Substitutions in an antibody Fv against an AsnC/Lrp ligand binding domain

The starting design is an antibody Fv whose heavy chain (HC) and light chain (LC) both sit against the target, a transcription regulator AsnC/Lrp ligand binding domain-containing protein from Nitrososphaerota. The complexes here are models, and every outcome is predicted rather than measured.

Target: MGWKLPYVMINCEMGSESSVIDKLKPIECVKEVTGVFGNYDVLVKIQSAKVDEIKHTITTRIRSLDKIRCTTTLICSN

Starting design: VH: QVQLQESGPGLVKPSETLSLTCTVSGFSVISWDGHWVRQAPGKGLEWLGVIQKYGRTNYNTPFTSRLTISVDTSKNQFSLKLSSVTAADTAVYYCARMKQNALDHWGQGTLVTVSS VL: EIVLTQSPDFQSVTPKEKVTITCRASQSVIFELHWYQQKPDQSPKLLIKHADELVSGIPSRFSGSGSGTDFTLTINSLEAEDAATYYCQQTQELPFTFGQGTKLEIK

The two are predicted to dock like this:
């Protein structure tokens, strides 16, 4: 199963959104990082041809960042 | 060192409100989402709900009308209230912390019996 | 709501044997599937997160695999201390849900 253009929706600690965004931008495979309003604080676009690299980026490189409370991954259908 | 501890009455009468408190140490309730899970005797685990930042809550569907989860940041505690209890609510109640989308630390659990 | 169905419900196993427990989700949970061990009169303990990531301090005889809807917990060489009930949990979508549990006993 291939994952195309996954998006990660991120909830942060209150007041940490800027700091989290700055730490997300240099992560390999992270193509866009955008602050958002609503149930989530930050939206991240990941690009990689490999499912294992996408999962590793999310679980190890993103979620290990201080001040991230939780994330939700969306896989685009097309 | 992360620790969670449930406290509250172990016996509640039918139709009354079950009230429990989770006291946490080693992390702040403002930094991680607080979860409640219960387990009826001899049965499996049942997720009850979560309190997130800004007081946002999400409850499992059967409990949306009876369950309230709240937080007291000054005491580093979060709490559960379940109204209109019946014998079906007899269970061990756990509080837990979610980190990296998994429940990595749990309280020891407290048995609440609903009985006349 | 995502239903998780574990198989088997119960298994009696001989020490040193390989044990496999499955968890099937009613819709894709991608990799947000976690495994917990619960011994009698104890709180659940996280074993495996994100389908296949062993938690620090958990013996290497435990492993997990799968993605999407089909997941497996494996104990490569069962030890007596592994007698417990095992639960899968999904956190892809609220409400979060657990499987019904798999009880392992030692022959």
């Amino acid at each position: 199963m291939g994952w195309k253009l996954p998006y990660v929706m991120i909830n942060c600690e209150m007041g940490s959104e800027s700091s989290v965004i700055d730490k997300l931008k240099p992560i390999e495979c992270v193509k866009e990082v955008t602050g958002v309003f609503g149930n989530y604080d930050v939206l991240v676009k990941i690009q990689s041809a490999k499912v294992d690299e996408i999962k590793h980026t999310i679980t190890t490189r993103i979620r290990s960042l201080d001040k991230i409370r939780c994330t939700t991954t969306l896989i685009c259908s097309n | 060192q992360v620790q969670l501890q449930e406290s509250g009455p172990g016996l509640v009468k039918p139709s009354e409100t079950l009230s429990l408190t989770c006291t946490v140490s080693g992390f702040s309730v403002i930094s991680w989402d607080g979860h409640w899970v219960r387990q009826a005797p001899g049965k499996g685990l049942e997720w009850l709900g979560v309190i997130q930042k800004y007081g946002r809550t999400n409850y499992n569907t059967p409990f949306t009308s009876r369950l309230t989860i709240s937080v007291d940041t000054s005491k580093n505690q979060f709490s559960l209230k379940l109204s209109s209890v019946t014998a079906a609510d007899t269970a061990v109640y756990y509080c837990a912390r979610m980190k990296q989308n998994a429940l990595d630390h749990w309280g020891q659990g407290t048995l609440v019996t609903v009985s006349s | 709501e995502i239903v998780l169905t574990q198989s088997p419900d119960f298994q009696s196993v001989t020490p040193k044997e390989k044990v496999t427990i499955t968890c099937r989700a009613s819709q894709s949970v991608i990799f947000e599937l976690h495994w917990y061990q619960q011994k009698p009169d104890q709180s659940p303990k996280l074993l495996i997160k994100h389908a296949d990531e062993l938690v620090s301090g958990i013996p290497s005889r435990f492993s997990g695999s799968g993605s999407g809807t089909d997941f497996t917990l494996t104990i490569n060489s069962l030890e007596a201390e592994d007698a417990a009930t095992y639960y899968c949990q999904q956190t892809q979508e609220l409400p979060f849900t657990f499987g019904q549990g798999t009880k392992l006993e030692i022959k």

Numbering is sequential along each chain, and residues without an HC or LC label belong to the target. CDR-H1 gathers around R69, CDR-H2 reaches the loops bearing M14 and N39, and CDR-H3 meets R63 and the backbone of T71. The light chain covers the helix carrying K55, I58, T59 and R63, and extends to T73 and I75.

Trial 1. With HC A102T in place, predicted binding is stronger than for the starting design. Neither alanine nor threonine at this CDR-H3 position touches the target consistently, so the contacts do not explain the gain. The branched side chain may help shape the loop. This variant becomes the current lead.

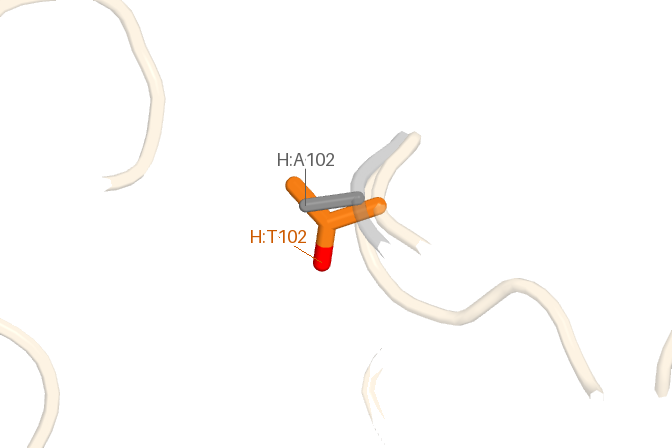
HC A102T has no target residue near enough to draw; close-ups show the old side chain in gray, the new in orange and target residues in blue. Dashes in these pictures mark polar contacts in a single prediction; only those that persist from model to model count as bonds in the text.

Trial 2. For HC D33S, the predicted verdict is a badly impaired binder. The CDR-H1 aspartate forms a salt bridge with R69, which serine only grazes. HC W32 also loses its backbone hydrogen bond to R69, and new packing of HC S31 against E13 evidently does not compensate. The charge pair seems to anchor the loop, and the aspartate stays.

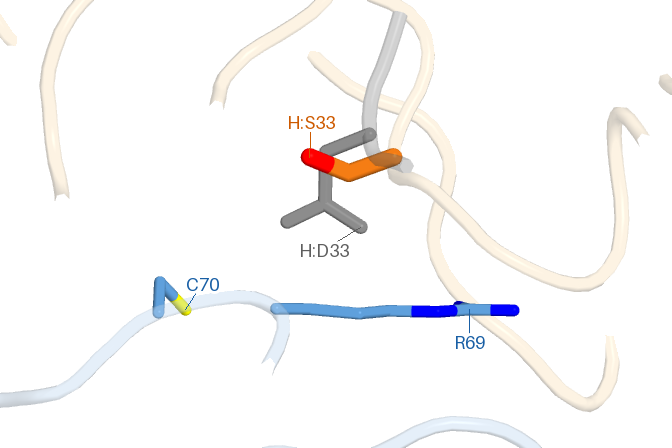
HC D33S with target R69 and C70.

Trial 3. Following HC W32Y, the Fv is predicted to bind more strongly. Tyrosine keeps this CDR-H1 position's backbone hydrogen bond to R69 but gives up the tryptophan's packing against it. Lost packing hardly explains a gain, though the smaller ring may fit the loop more easily. The substitution joins the current lead.

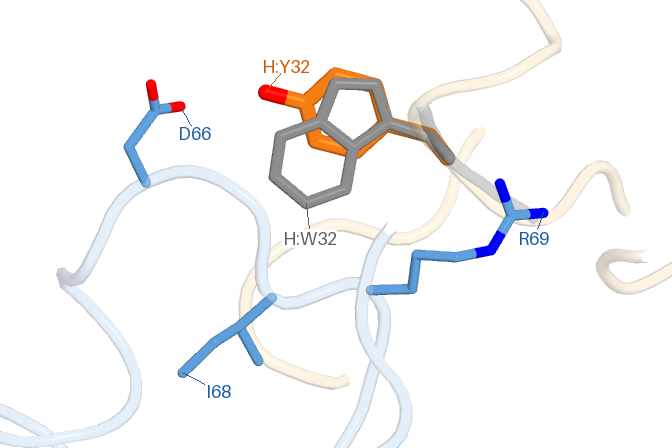
HC W32Y with target D66, I68 and R69.

Trial 4. When LC F31Y is modeled, the complex is greatly destabilized. In CDR-L1, both rings lie against W3, K55, I58 and T59, and tyrosine adds a hydrogen bond to T73. Burying a hydroxyl in this largely nonpolar site may cost more, through crowding or lost hydration, than that bond repays. Phenylalanine is retained.

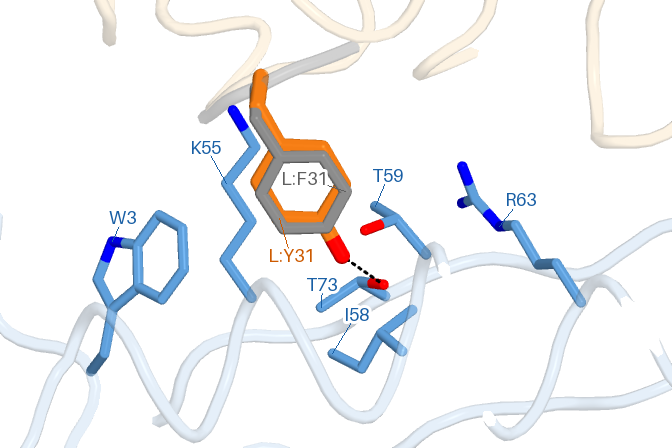
LC F31Y with target W3, K55, I58, T59, R63 and T73.

Trial 5. What HC N101E and LC D52W together produce is far weaker predicted binding. In the current lead, the CDR-H3 asparagine rests against R63 and hydrogen bonds to the T71 backbone, while the CDR-L2 aspartate pairs with K55. The variant cannot be placed reliably on the target, so its contacts are unknown and the blame cannot be divided. Both substitutions are dropped.

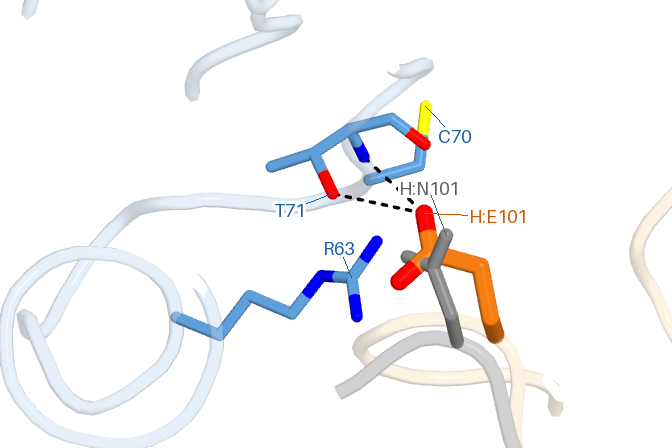
HC N101E with target R63, C70 and T71.

Trial 6. In the variant with HC M98Q and HC K99R, predicted recognition is about equal to that of the current lead. Both lie in CDR-H3. Methionine brushes R69 and glutamine brushes R69 and C70, while arginine just reaches S64 where lysine has no steady partner. Elsewhere, HC K53 loses a salt bridge to E17. Such marginal new contacts fit a neutral result, and the pair is not adopted.

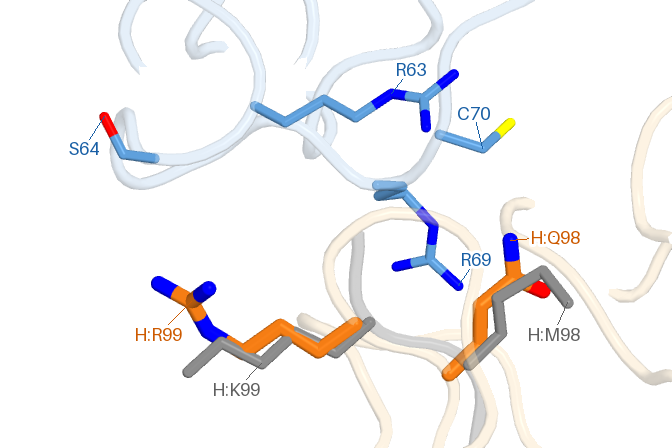
HC M98Q and HC K99R with target R63, S64, R69 and C70.

Trial 7. With HC N101Q in place, computed binding is weaker than for the current lead. Glutamine preserves the packing against R63 and the hydrogen bond to the T71 backbone, and adds contact with C70. The contacts alone do not account for the loss, but the longer side chain may have to strain to make the same bond. Asparagine stays.

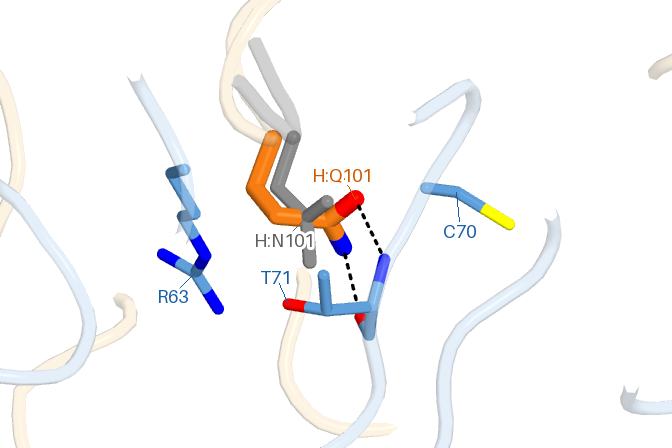
HC N101Q with target R63, C70 and T71.

Trial 8. The verdict on HC V29L is a predicted equivalent binder. Valine at this CDR-H1 position scarcely meets R69, whereas leucine makes a backbone hydrogen bond to it. With the loop already holding R69 closely, another bond may add little. The current lead is unchanged.

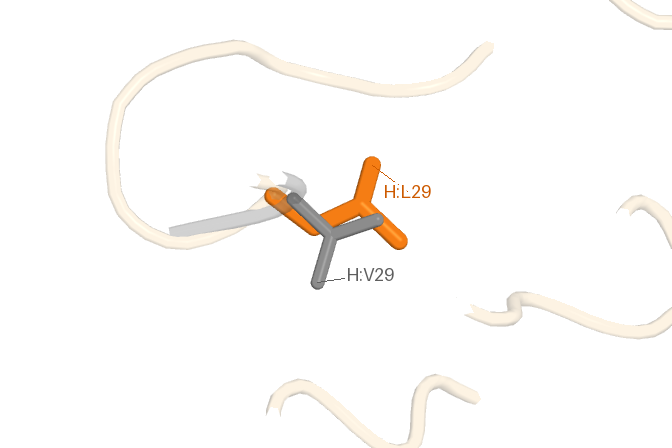
HC V29L, with no target residue near enough to draw.

Trial 9. Following HC Y54M and LC F31V, the Fv is expected to bind far more weakly. The pair removes the CDR-H2 ring that lies on M14 and the CDR-L1 ring that lies on the helix, and no dependable pose emerges. Lost aromatic packing is a plausible cause, although neither substitution is tested alone. Both rings are kept.

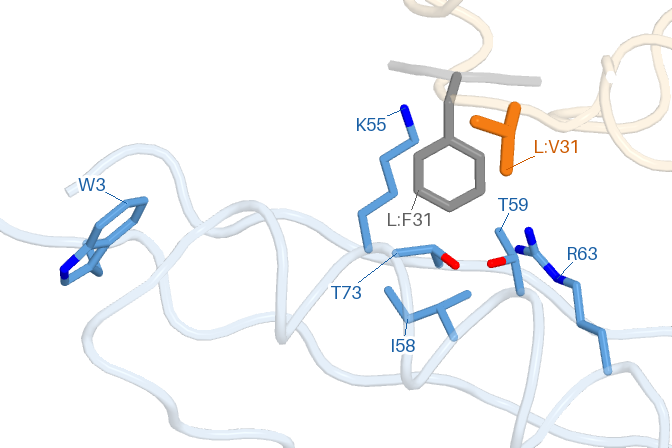
LC F31V with target W3, K55, I58, T59, R63 and T73.

Trial 10. When LC Q92T is modeled, the complex is severely destabilized. The CDR-L3 glutamine hydrogen bonds to the backbone of T73, in a target strand. Threonine is probably too short to reach, but the variant's placement is too uncertain to confirm that. Glutamine remains.

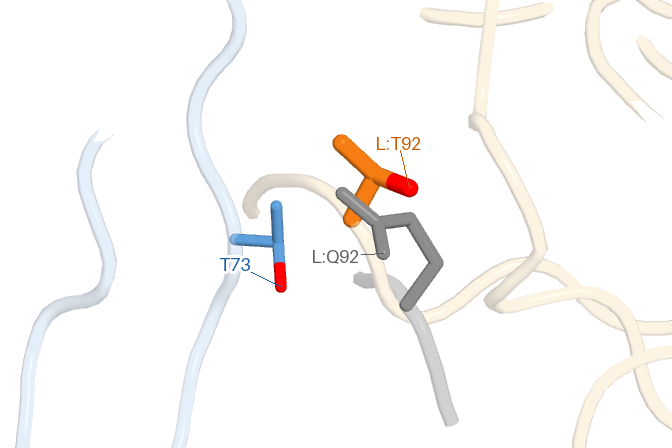
LC Q92T with target T73.

Trial 11. HC S31H produces weaker predicted binding. Serine in CDR-H1 hydrogen bonds to E13, and histidine keeps that bond while also packing against the glutamate. HC R56 regains its hydrogen bond to the N39 backbone too. These contacts leave the decline unexplained, though the bulkier ring may be awkward beside this target loop. Serine is retained.

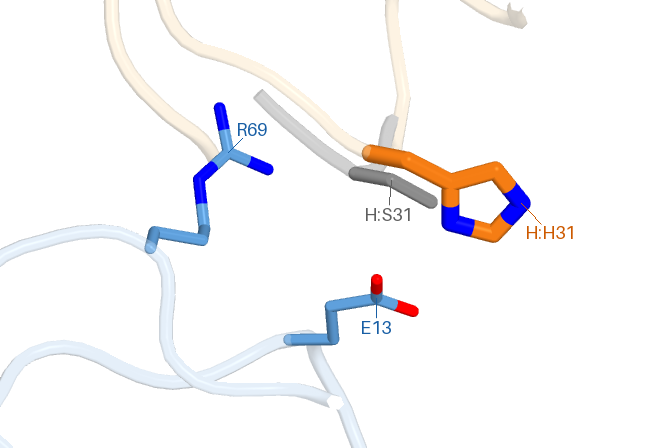
HC S31H with target E13 and R69.

Trial 12. In the HC Q100D variant, modeled recognition is poorer than in the current lead. The CDR-H3 glutamine lies against R63, and aspartate trades that packing for a salt bridge. Because LC E32 already pairs with R63, a second carboxylate may gain too little to pay for shedding its water. The substitution is set aside.

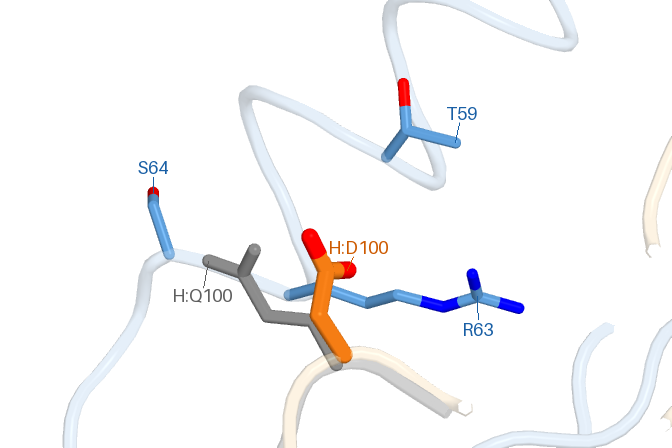
HC Q100D with target T59, R63 and S64.

Trial 13. With LC I30D in place, predicted binding is far weaker than for the current lead. Isoleucine in CDR-L1 nestles against W3, T73 and I75, while the aspartate variant has no trustworthy pose. A charged group probably suits this mostly hydrophobic patch poorly, and isoleucine stays.

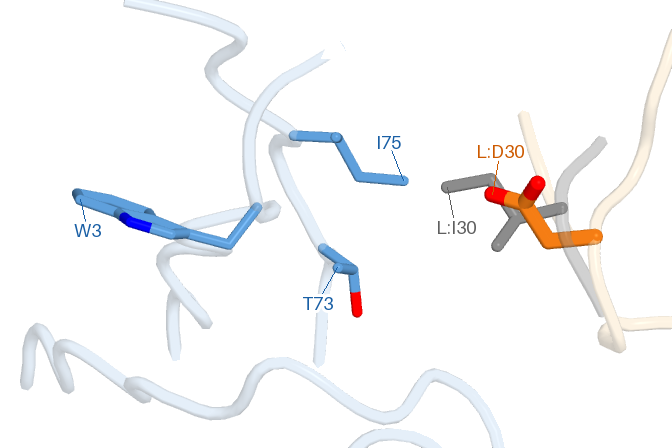
LC I30D with target W3, T73 and I75.

Trial 14. For HC K99R combined with LC E32D, the predicted verdict is an improved binder. The arginine again makes glancing contact with S64, and the CDR-L1 aspartate keeps the glutamate's salt bridge to R63. A shorter acid might hold that bridge with less loss of flexibility. However, the arginine's earlier, neutral appearance also comes in a pair, so neither substitution can claim the credit. Both enter the current lead.

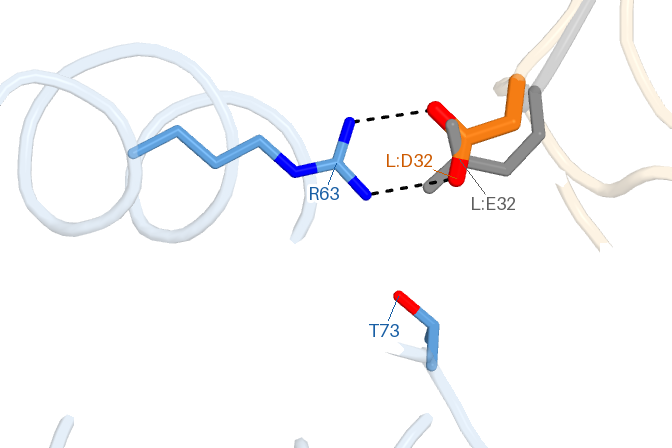
LC E32D with target R63 and T73.

Trial 15. Following HC K53D, the Fv is predicted to bind more strongly. The CDR-H2 lysine hydrogen bonds to the C12 backbone, packs against C12 and R69, and forms a salt bridge with D41. Aspartate keeps only the R69 packing and puts a like charge near D41, which looks unfavorable. Nearby, however, HC I30 now packs against E13, HC D33 packs against R69, and HC Y54 hydrogen bonds to E17. Removing a positive charge beside R69 may let these loops settle better. The substitution is carried forward.

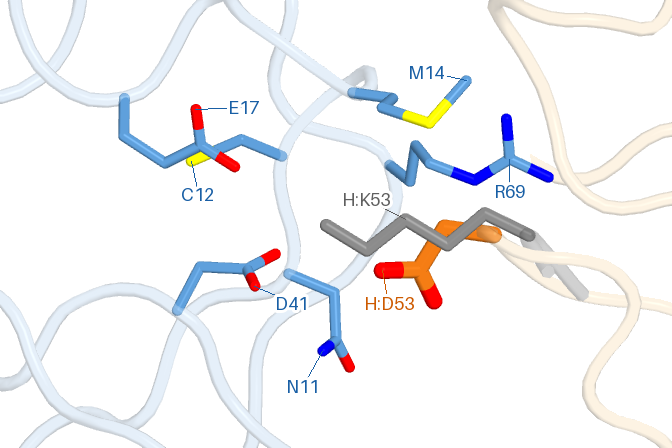
HC K53D with target N11, C12, M14, E17, D41 and R69.

Trial 16. When HC Y32H is modeled, the stability of the complex is essentially unaffected. Histidine makes the same backbone hydrogen bond to R69 as tyrosine, suggesting that either of these smaller rings can support the main chain here. The current lead keeps tyrosine.

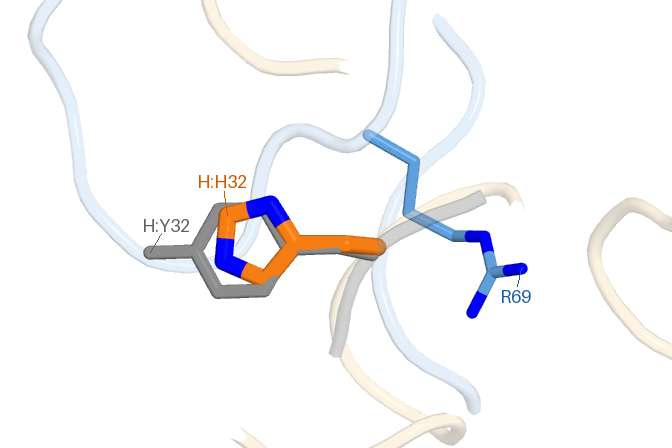
HC Y32H with target R69.

Trial 17. HC Q52R leaves predicted binding about the same. Glutamine in CDR-H2 only skims R69 and C70, whereas arginine hydrogen bonds to N11 and the N39 backbone. HC R56 gains a hydrogen bond to the G38 backbone and a salt bridge with D41, while LC E53 loses a salt bridge with K55. That loss and the cost of burying polar groups may cancel the gains. The substitution is not adopted.

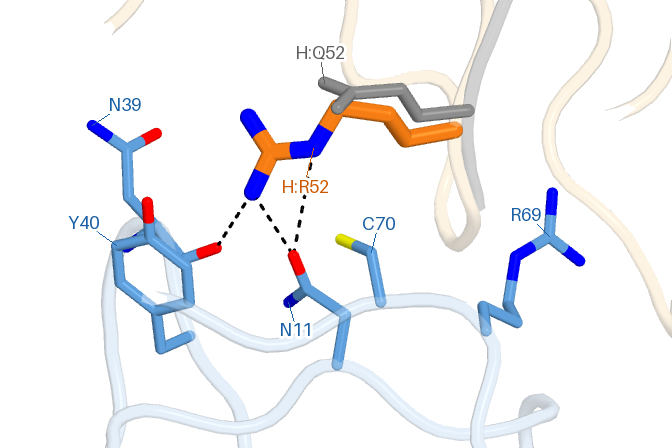
HC Q52R with target N11, N39, Y40, R69 and C70.

The best design overall comes from trial 15 and carries HC W32Y, HC K53D, HC K99R, HC A102T and LC E32D. Its interface is modeled with confidence, and it is predicted to bind far better than the starting design.

Final design: VH: QVQLQESGPGLVKPSETLSLTCTVSGFSVISYDGHWVRQAPGKGLEWLGVIQDYGRTNYNTPFTSRLTISVDTSKNQFSLKLSSVTAADTAVYYCARMRQNTLDHWGQGTLVTVSS VL: EIVLTQSPDFQSVTPKEKVTITCRASQSVIFDLHWYQQKPDQSPKLLIKHADELVSGIPSRFSGSGSGTDFTLTINSLEAEDAATYYCQQTQELPFTFGQGTKLEIK

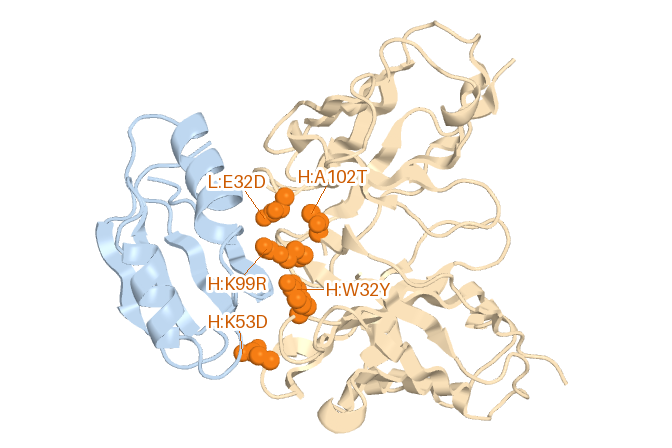
The final complex, with the target in pale blue, the binder in pale orange and side chains that differ from the start as orange spheres.

Against this target, the predictions favor a binder organized around R69, R63 and a hydrophobic patch. At R69, they favor an acid at HC 33, aspartate over lysine at HC 53, and tyrosine or histidine over tryptophan at HC 32, with a small serine at HC 31 for nearby E13. At R63, they favor keeping an acid at LC 32 and a neutral glutamine at HC 100. The backbone of T71 and T73 appears best served by amides of suitable reach, asparagine at HC 101 and glutamine at LC 92. The surface around I58 and I75 suits nonpolar side chains, isoleucine at LC 30 and phenylalanine at LC 31.

The predictions argue against putting a charge or hydroxyl into that patch, removing the salt bridge to R69, or changing the reach of those amides. Extra hydrogen bonds and salt bridges are no guarantee of better predicted binding here, so each should be weighed against the packing it replaces and the charges already nearby.